# Editing a nanobody against a stress-response A/B barrel protein

The target was a stress-response A/B barrel domain-containing protein: MPSPEPNYTISMIVHTFAFRWKPEATQDQKDRALTEIRALQGQIPGLLETMAGVNISPRSQGYELGGVMKFADKAALDAYSDHPVHQKLLSWLMPLINPIEVDFEA

The starting nanobody, numbered sequentially rather than by an antibody scheme, was: QVQLVETGGGLVQPGGSLKLSCAASGSSGRIIVYGWYRQAPGKQRELVATMSRNGIFDSEDSVKGRFTISRDNAKNTVYLQMNSLKPEDTAVYYCNAWVYGGRIEEYWGQGTQVTVSS

In silico complex, binder last:
């Protein structure tokens, strides 16, 4: 039976991001990035939801990929930063992108 | 602000070795990824190797088996060991880093010349 009232002590962390691609990024690398970002779901403790896709907005300012990751709490987000699966992704992806991140409690 | 200073470049014969160093200093940002790039005369700057904060590395196919990236966290320094050098490795080598200090920023060193010639 669901709770009739929200739990005001629950603090989910919403991690949002978007990438502009460096000129040298290939379409195969862009496709790989999307695939590997989506695959983080189920591999990261405390990662509740992952959504990512190609930016379809006409007001994109050059940001071609966007994503949202929902974490159970701040500790889960912090642990994700050091998680080996995330670190492996960053080792090849970071040089290909100019990212922006927006993180907030929800 | 992070400052990156490369050292260790020079003139070396084909088949020789050099070890480049990149010392990071400055404000208290958290380095996410170190990178080594190179730029040969008349060419675009190209990625050579990267290392994540916890030591996971990647390198370009043309240098795999010959170049090794490593680091010394106590000195805030990343290294590029270059073995079996070839004339086509001649370039200015740049250290770079992606740093989080409220936002992700990319920092570059001034570069160090590596010349591989008889």

Every structure and outcome here was predicted by computation, and none comes from a binding measurement.

The first design made the edit I56L in the nanobody's CDR2, where Ile56 rested against the target's Pro84, Gln87 and Lys88. It ranked far worse than the starting sequence, which remained the parent, the best design so far and the base for further edits. No reliable binding pose emerged. Leucine branches farther from the backbone than isoleucine, so its shape may have fitted poorly against this target helix.

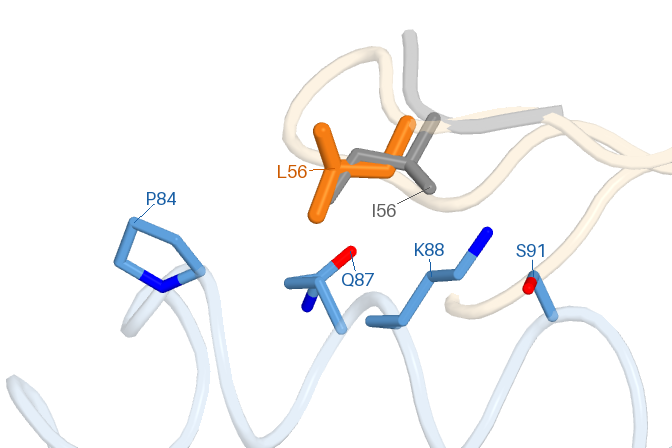
I56L, with the old side chain in gray, the new one in orange, and target residues Pro84, Gln87, Lys88 and Ser91 in blue. Here and below, any dashes link polar atoms that lie close in one sampled model; some don't hold up in repeat predictions, and the text doesn't count them.

Next came S52T, at a CDR2 serine that touched the target's Gln87 and hydrogen-bonded to it. Predicted affinity rose sharply, and this design became the parent. Thr52 kept the bond and also reached target Ser91. Its added methyl group probably filled space along the helix, outweighing the loss of binder Val33's contact with target Leu90 and binder Arg53's backbone bond to Gln87.

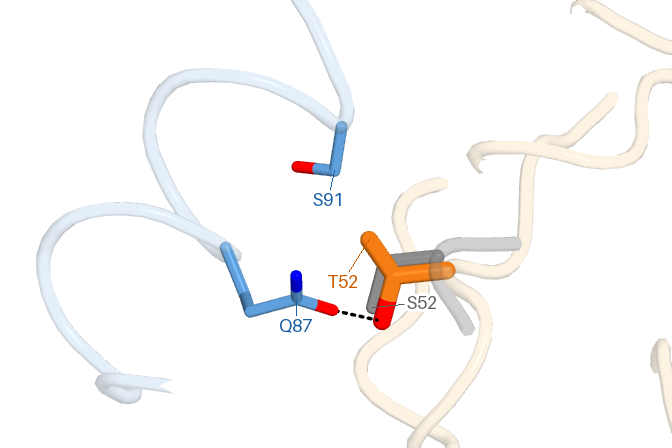
S52T beside target Gln87 and Ser91.

N54Y replaced a CDR2 asparagine that bonded to the backbone of target Asp82 and lay against Gln87. The design scored far below the parent. Tyr54 touched both residues and hydrogen-bonded to Asp82, but the binder's neighboring Arg53 lost its salt bridge to that aspartate. The rigid ring may have disturbed how the loop sat.

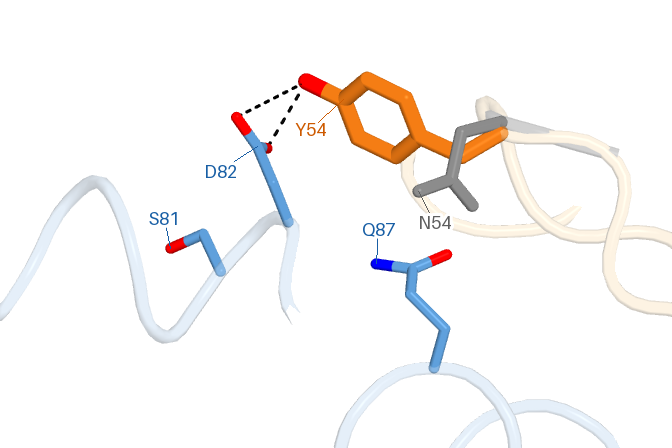
N54Y with target Ser81, Asp82 and Gln87.

F57T, D58Y, W98F and I104V came together. In CDR2, Phe57 grazed target Lys88, and Asp58 grazed Ser91 and Trp92. In CDR3, Trp98 covered target Met94 and Pro95, while Ile104 met Met94 and Pro99. The combination ranked better, and all four edits were carried forward. Tyr58 now lay properly against Ser91 and Trp92, Thr57 stayed peripheral, and the smaller CDR3 residues kept their partners. An aromatic ring plausibly suited Trp92 better than a carboxylate did, though no edit was tested alone.

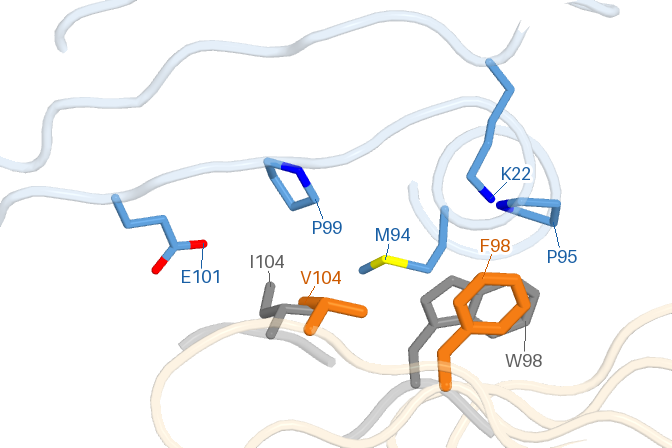
W98F and I104V near target Met94, Pro95 and Pro99.

Another design paired T50S with Y100Q. Binder Thr50 hydrogen-bonded to the backbone of target Ser91, while Tyr100 in CDR3 had no consistent partner. Predicted affinity fell steeply. Ser50 kept the bond and Gln100 remained unengaged. Elsewhere, binder Thr57 gained a backbone bond to target Lys88, and binder Val104 let go of Met94. Threonine's methyl group or tyrosine's ring may have supported the binding surface, but the contacts gave no clear explanation.

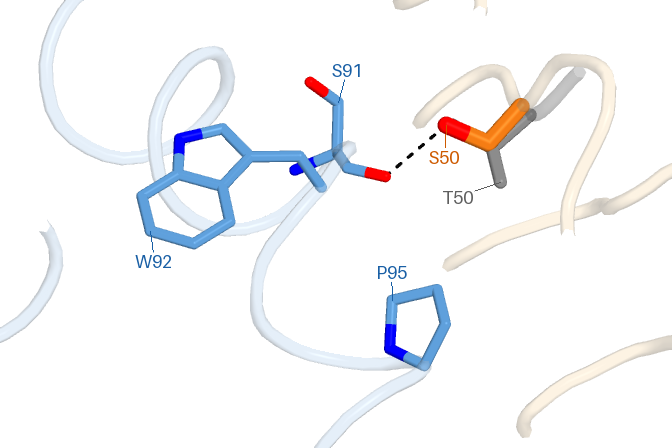
T50S beside target Ser91, Trp92 and Pro95.

Y100F removed only the hydroxyl from that same unengaged tyrosine. This design ranked about level with the parent, which was kept. Phe100 found no lasting contact either, suggesting that the hydroxyl contributed little in this setting.

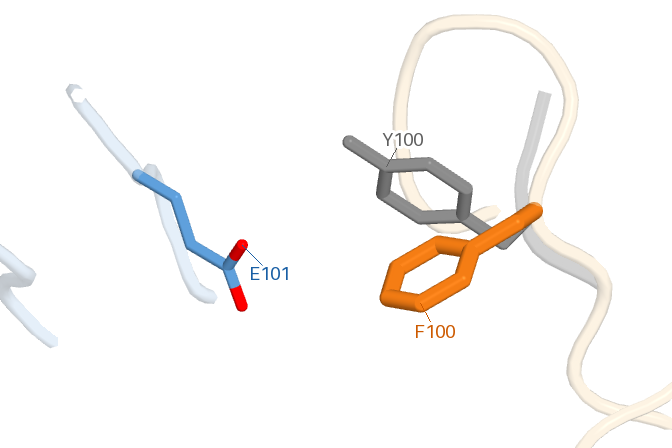
Y100F near target Glu101.

T50Y, T52S, F98L and V104W altered two binder loops at once. Thr50 and Thr52 bonded to target Ser91 and Gln87 respectively, while Phe98 and Val104 covered the target's nonpolar patch of Met94, Pro95 and Pro99. The result ranked far worse and could not be placed on the target with confidence. Undoing the helpful S52T probably cost something, and the large new rings may have crowded the interface.

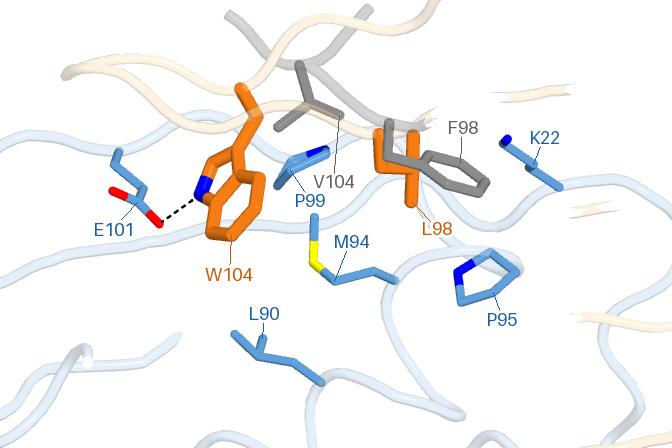
V104W and F98L near target Met94, Pro95 and Pro99.

N54R and I56V were tried together in CDR2. Asn54 hydrogen-bonded to target Asp82 and Gln87, and Ile56 leaned on Gln87 and Lys88. Predicted affinity hardly moved, so the parent stayed. Arg54 formed a salt bridge with Asp82 and kept the backbone bond to Gln87, Val56 held isoleucine's contacts, and binder Thr52 reached target Leu90. The new charge pair may have gained little because water competes well for exposed charges.

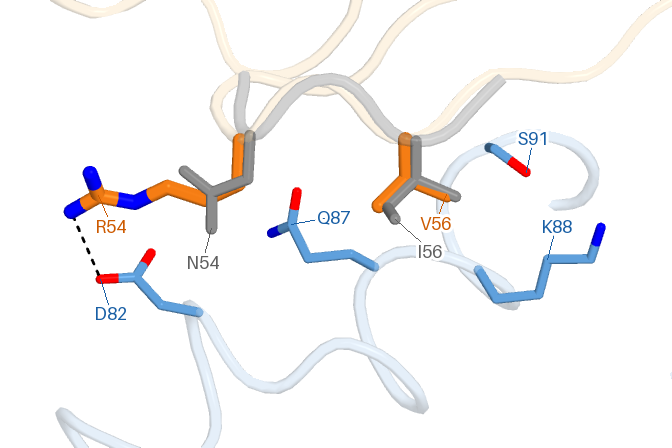
N54R and I56V with target Asp82, Gln87 and Lys88.

T50N changed only the binder threonine that bonded to the backbone of target Ser91. It scored far below the parent, with no dependable pose. Asparagine can also form hydrogen bonds, so the position seemed to need threonine's particular reach and shape as well as its polarity.

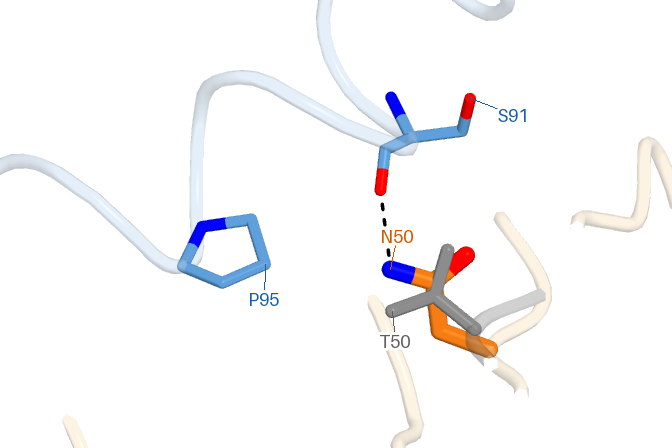
T50N beside target Ser91 and Pro95.

The next design combined I32M, T50S, F98D and E106S. On the binder, Ile32 touched target Met94, Thr50 bonded to Ser91, Phe98 covered Met94 and Pro95, and Glu106 formed a salt bridge with Lys22. It ranked far worse. Asp98 took over the Lys22 bridge, but neither it nor Met32 held on to Met94. Ser50 kept its bond and new contacts formed around target Pro95, while binder Thr52 lost Gln87 and Arg53 lost Asp82. A charge placed against the nonpolar patch may have helped shift the whole interface.

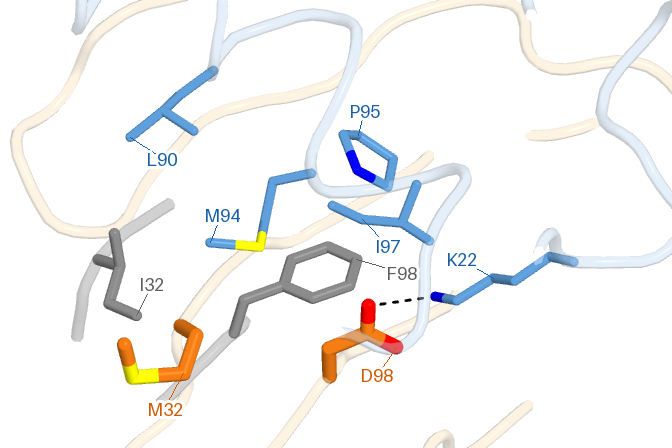
F98D and I32M with target Lys22, Leu90, Met94 and Pro95.

I32Y put a ring in place of the CDR1 isoleucine that touched target Met94. A large fall in predicted affinity followed. Tyr32 still met Met94, but binder Asn54 lost its backbone bond to target Gln87. The extra bulk may have nudged CDR2 out of position, although that small contact change hardly explained so large a drop.

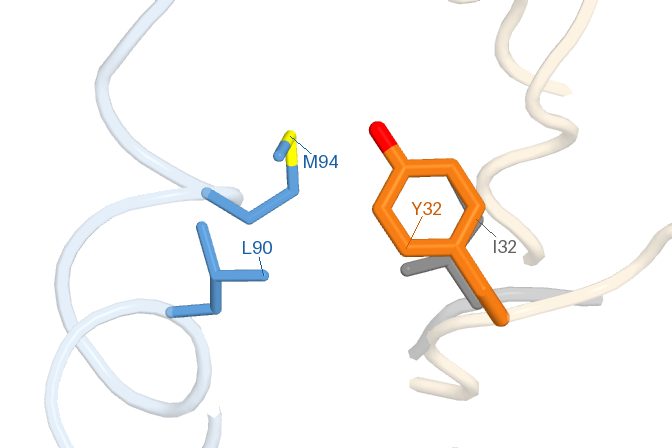
I32Y beside target Leu90 and Met94.

N54F, I56K, V104I and E106M spanned the site. Binder Asn54 and Ile56 engaged target Asp82, Gln87 and Lys88, while binder Val104 touched Met94 and Pro99 and Glu106 paired with Lys22. The design scored far below the parent and gave no trustworthy complex. Possible causes included another ring at position 54, a positive charge beside Lys88, and removal of the acid facing Lys22.

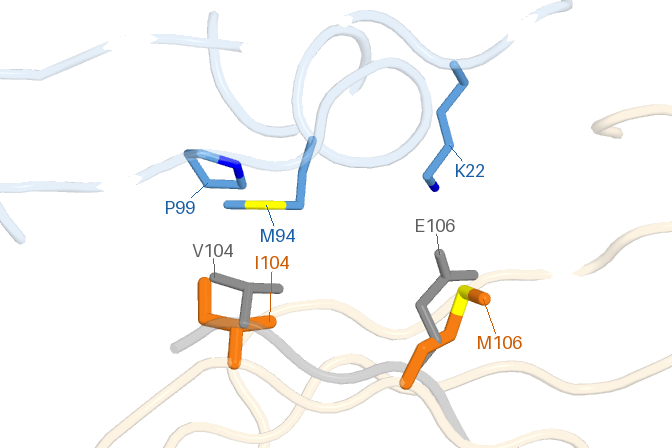
V104I and E106M, laid onto the parent's pose, with target Lys22, Met94 and Pro99.

I56L was then paired with T57V. Binder Ile56 sat against target Gln87 and Lys88, and Thr57 only brushed Lys88 and Ser91. The pair ranked far worse, leaving the binding pose uncertain. Leucine had done the same alone, making it the likelier culprit.

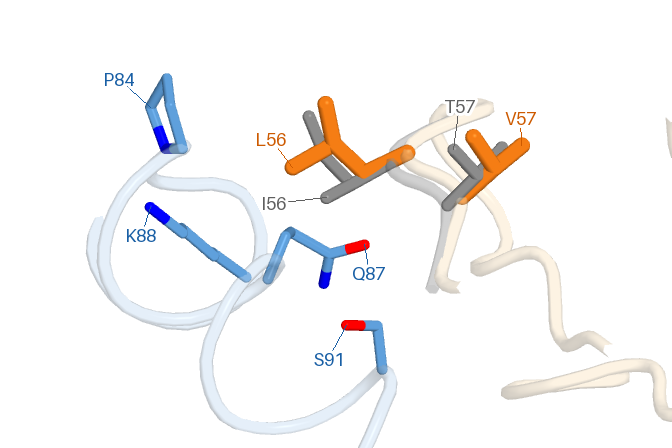
I56L and T57V with target Pro84, Gln87, Lys88 and Ser91.

T50V and R53Q removed the binder hydroxyl that bonded to target Ser91 and the charge that paired with target Asp82. Predicted affinity fell a long way, and no convincing pose was found. Valine resembles threonine in shape but its side chain cannot hydrogen-bond, which could explain the fall, though losing the arginine may also have mattered.

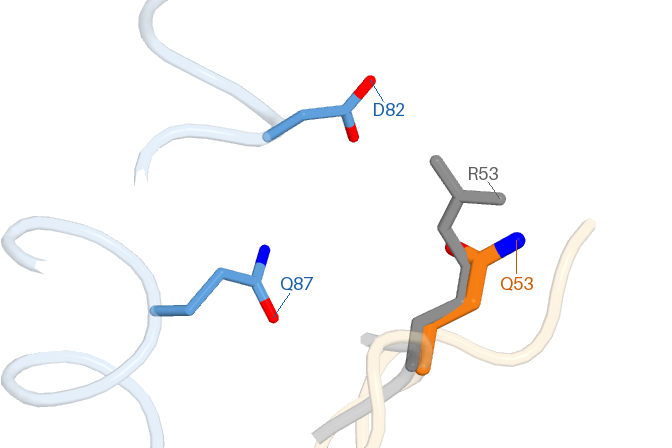
R53Q near target Asp82 and Gln87.

I56A and F98I shrank two binder side chains: Ile56, against target Gln87 and Lys88, and Phe98, over Met94 and Pro95. This design scored above the parent and replaced it. Ala56 touched only Gln87, and Ile98 kept both partners. Binder Thr52 reached target Leu90, Thr57 made a backbone bond to Lys88, and Tyr100 settled on Met94. Meanwhile, binder Val104 left Met94, and Asn54 lost its backbone-mediated bonds while still bonding to Asp82. Smaller side chains may have let the loops sit closer, but the credit belonged to the pair.

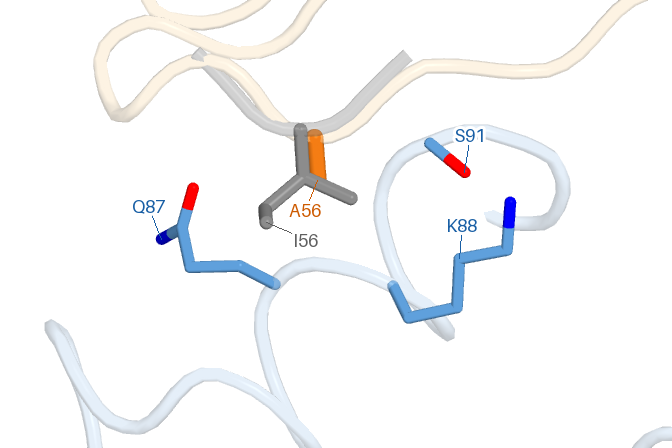
I56A beside target Gln87, Lys88 and Ser91.

N54A trimmed the binder asparagine that bonded to target Asp82 and touched Gln87. The ranking was essentially unchanged, and the edit was not kept. Ala54 still touched Gln87 and bonded to it through the backbone, so the asparagine side chain appeared dispensable.

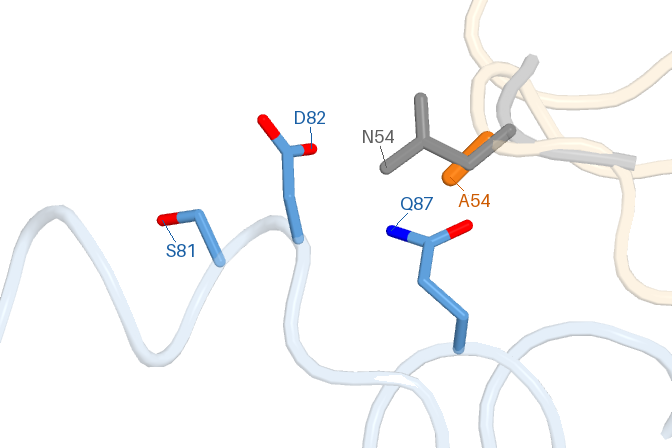
N54A with target Ser81, Asp82 and Gln87.

N54R and Y58H changed that same asparagine and the binder tyrosine lying on target Ser91 and Trp92. The design scored about even with the parent, which stayed in place. Arg54 touched Asp82 and Gln87, with a backbone bond to the latter but no salt bridge. His58 kept tyrosine's partners, suggesting that another flat ring could serve there.

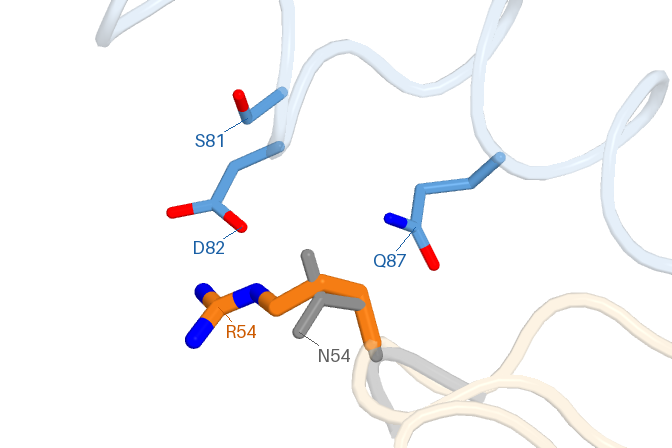
N54R with target Ser81, Asp82 and Gln87.

V33I, A56N, Y58N and I98L involved all three binding loops. Val33 touched target Met94, Ala56 met Gln87, Tyr58 lay on Ser91 and Trp92, and Ile98 covered Met94 and Pro95. The set ranked far worse, without a reliable pose to inspect. Losing the ring at 58 or changing the shape at 33, 56 or 98 could each have contributed.

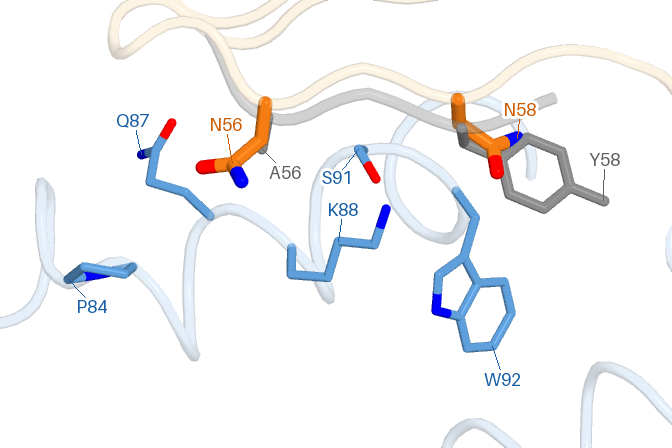
A56N and Y58N near target Gln87, Lys88, Ser91 and Trp92.

R53A and A56N changed two binder residues near target Gln87, which Arg53 now only skimmed and Ala56 rested against. Predicted affinity fell heavily, and the pose was again unresolved. Arg53's slight contact cast suspicion on Asn56, which branches where leucine does, but the arginine could have mattered through its charge or by shaping the loop.

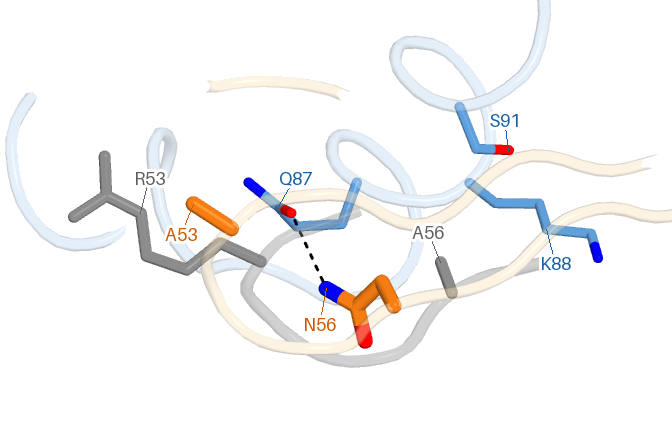
A56N and R53A with target Gln87, Lys88 and Ser91.

The best design overall came from the I56A and F98I step. Relative to the start it carried S52T, I56A, F57T, D58Y, W98I and I104V, and it ranked far better, with a confidently predicted interface.

Its sequence was: QVQLVETGGGLVQPGGSLKLSCAASGSSGRIIVYGWYRQAPGKQRELVATMTRNGATYSEDSVKGRFTISRDNAKNTVYLQMNSLKPEDTAVYYCNAIVYGGRVEEYWGQGTQVTVSS

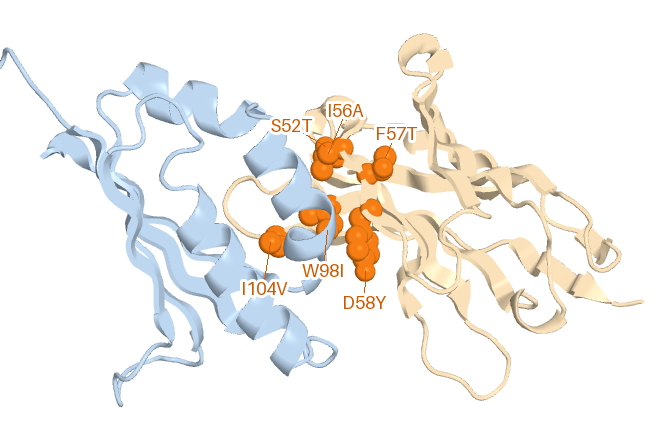
The final complex, with the target in pale blue, the binder in pale orange, and side chains that differ from the start as orange spheres.

The predictions favored a CDR2 that fitted closely along the target helix from Gln87 to Trp92. That meant threonine at binder position 50, bonding to the Ser91 backbone, and at 52, bonding to Gln87, where it gave the only gain traced to a single edit. Position 56 accepted alanine, valine or isoleucine, the backbone at 57 could bond to Lys88, and a ring at 58 suited Ser91 and Trp92. Over the target's Met94, Pro95 and Pro99, the favored design placed medium-sized nonpolar side chains at binder positions 32, 33, 98 and 104, helped by Tyr100, with Glu106 facing target Lys22.

The predictions argued most directly against tyrosine at binder position 32 or 54, asparagine at 50 and leucine at 56, although 54 tolerated alanine and arginine. Other replacements for Thr50, asparagine or lysine at 56, aspartate or leucine at 98, and loss of Arg53 or Glu106 appeared only in combinations that ranked far worse, so the case for avoiding each was less certain.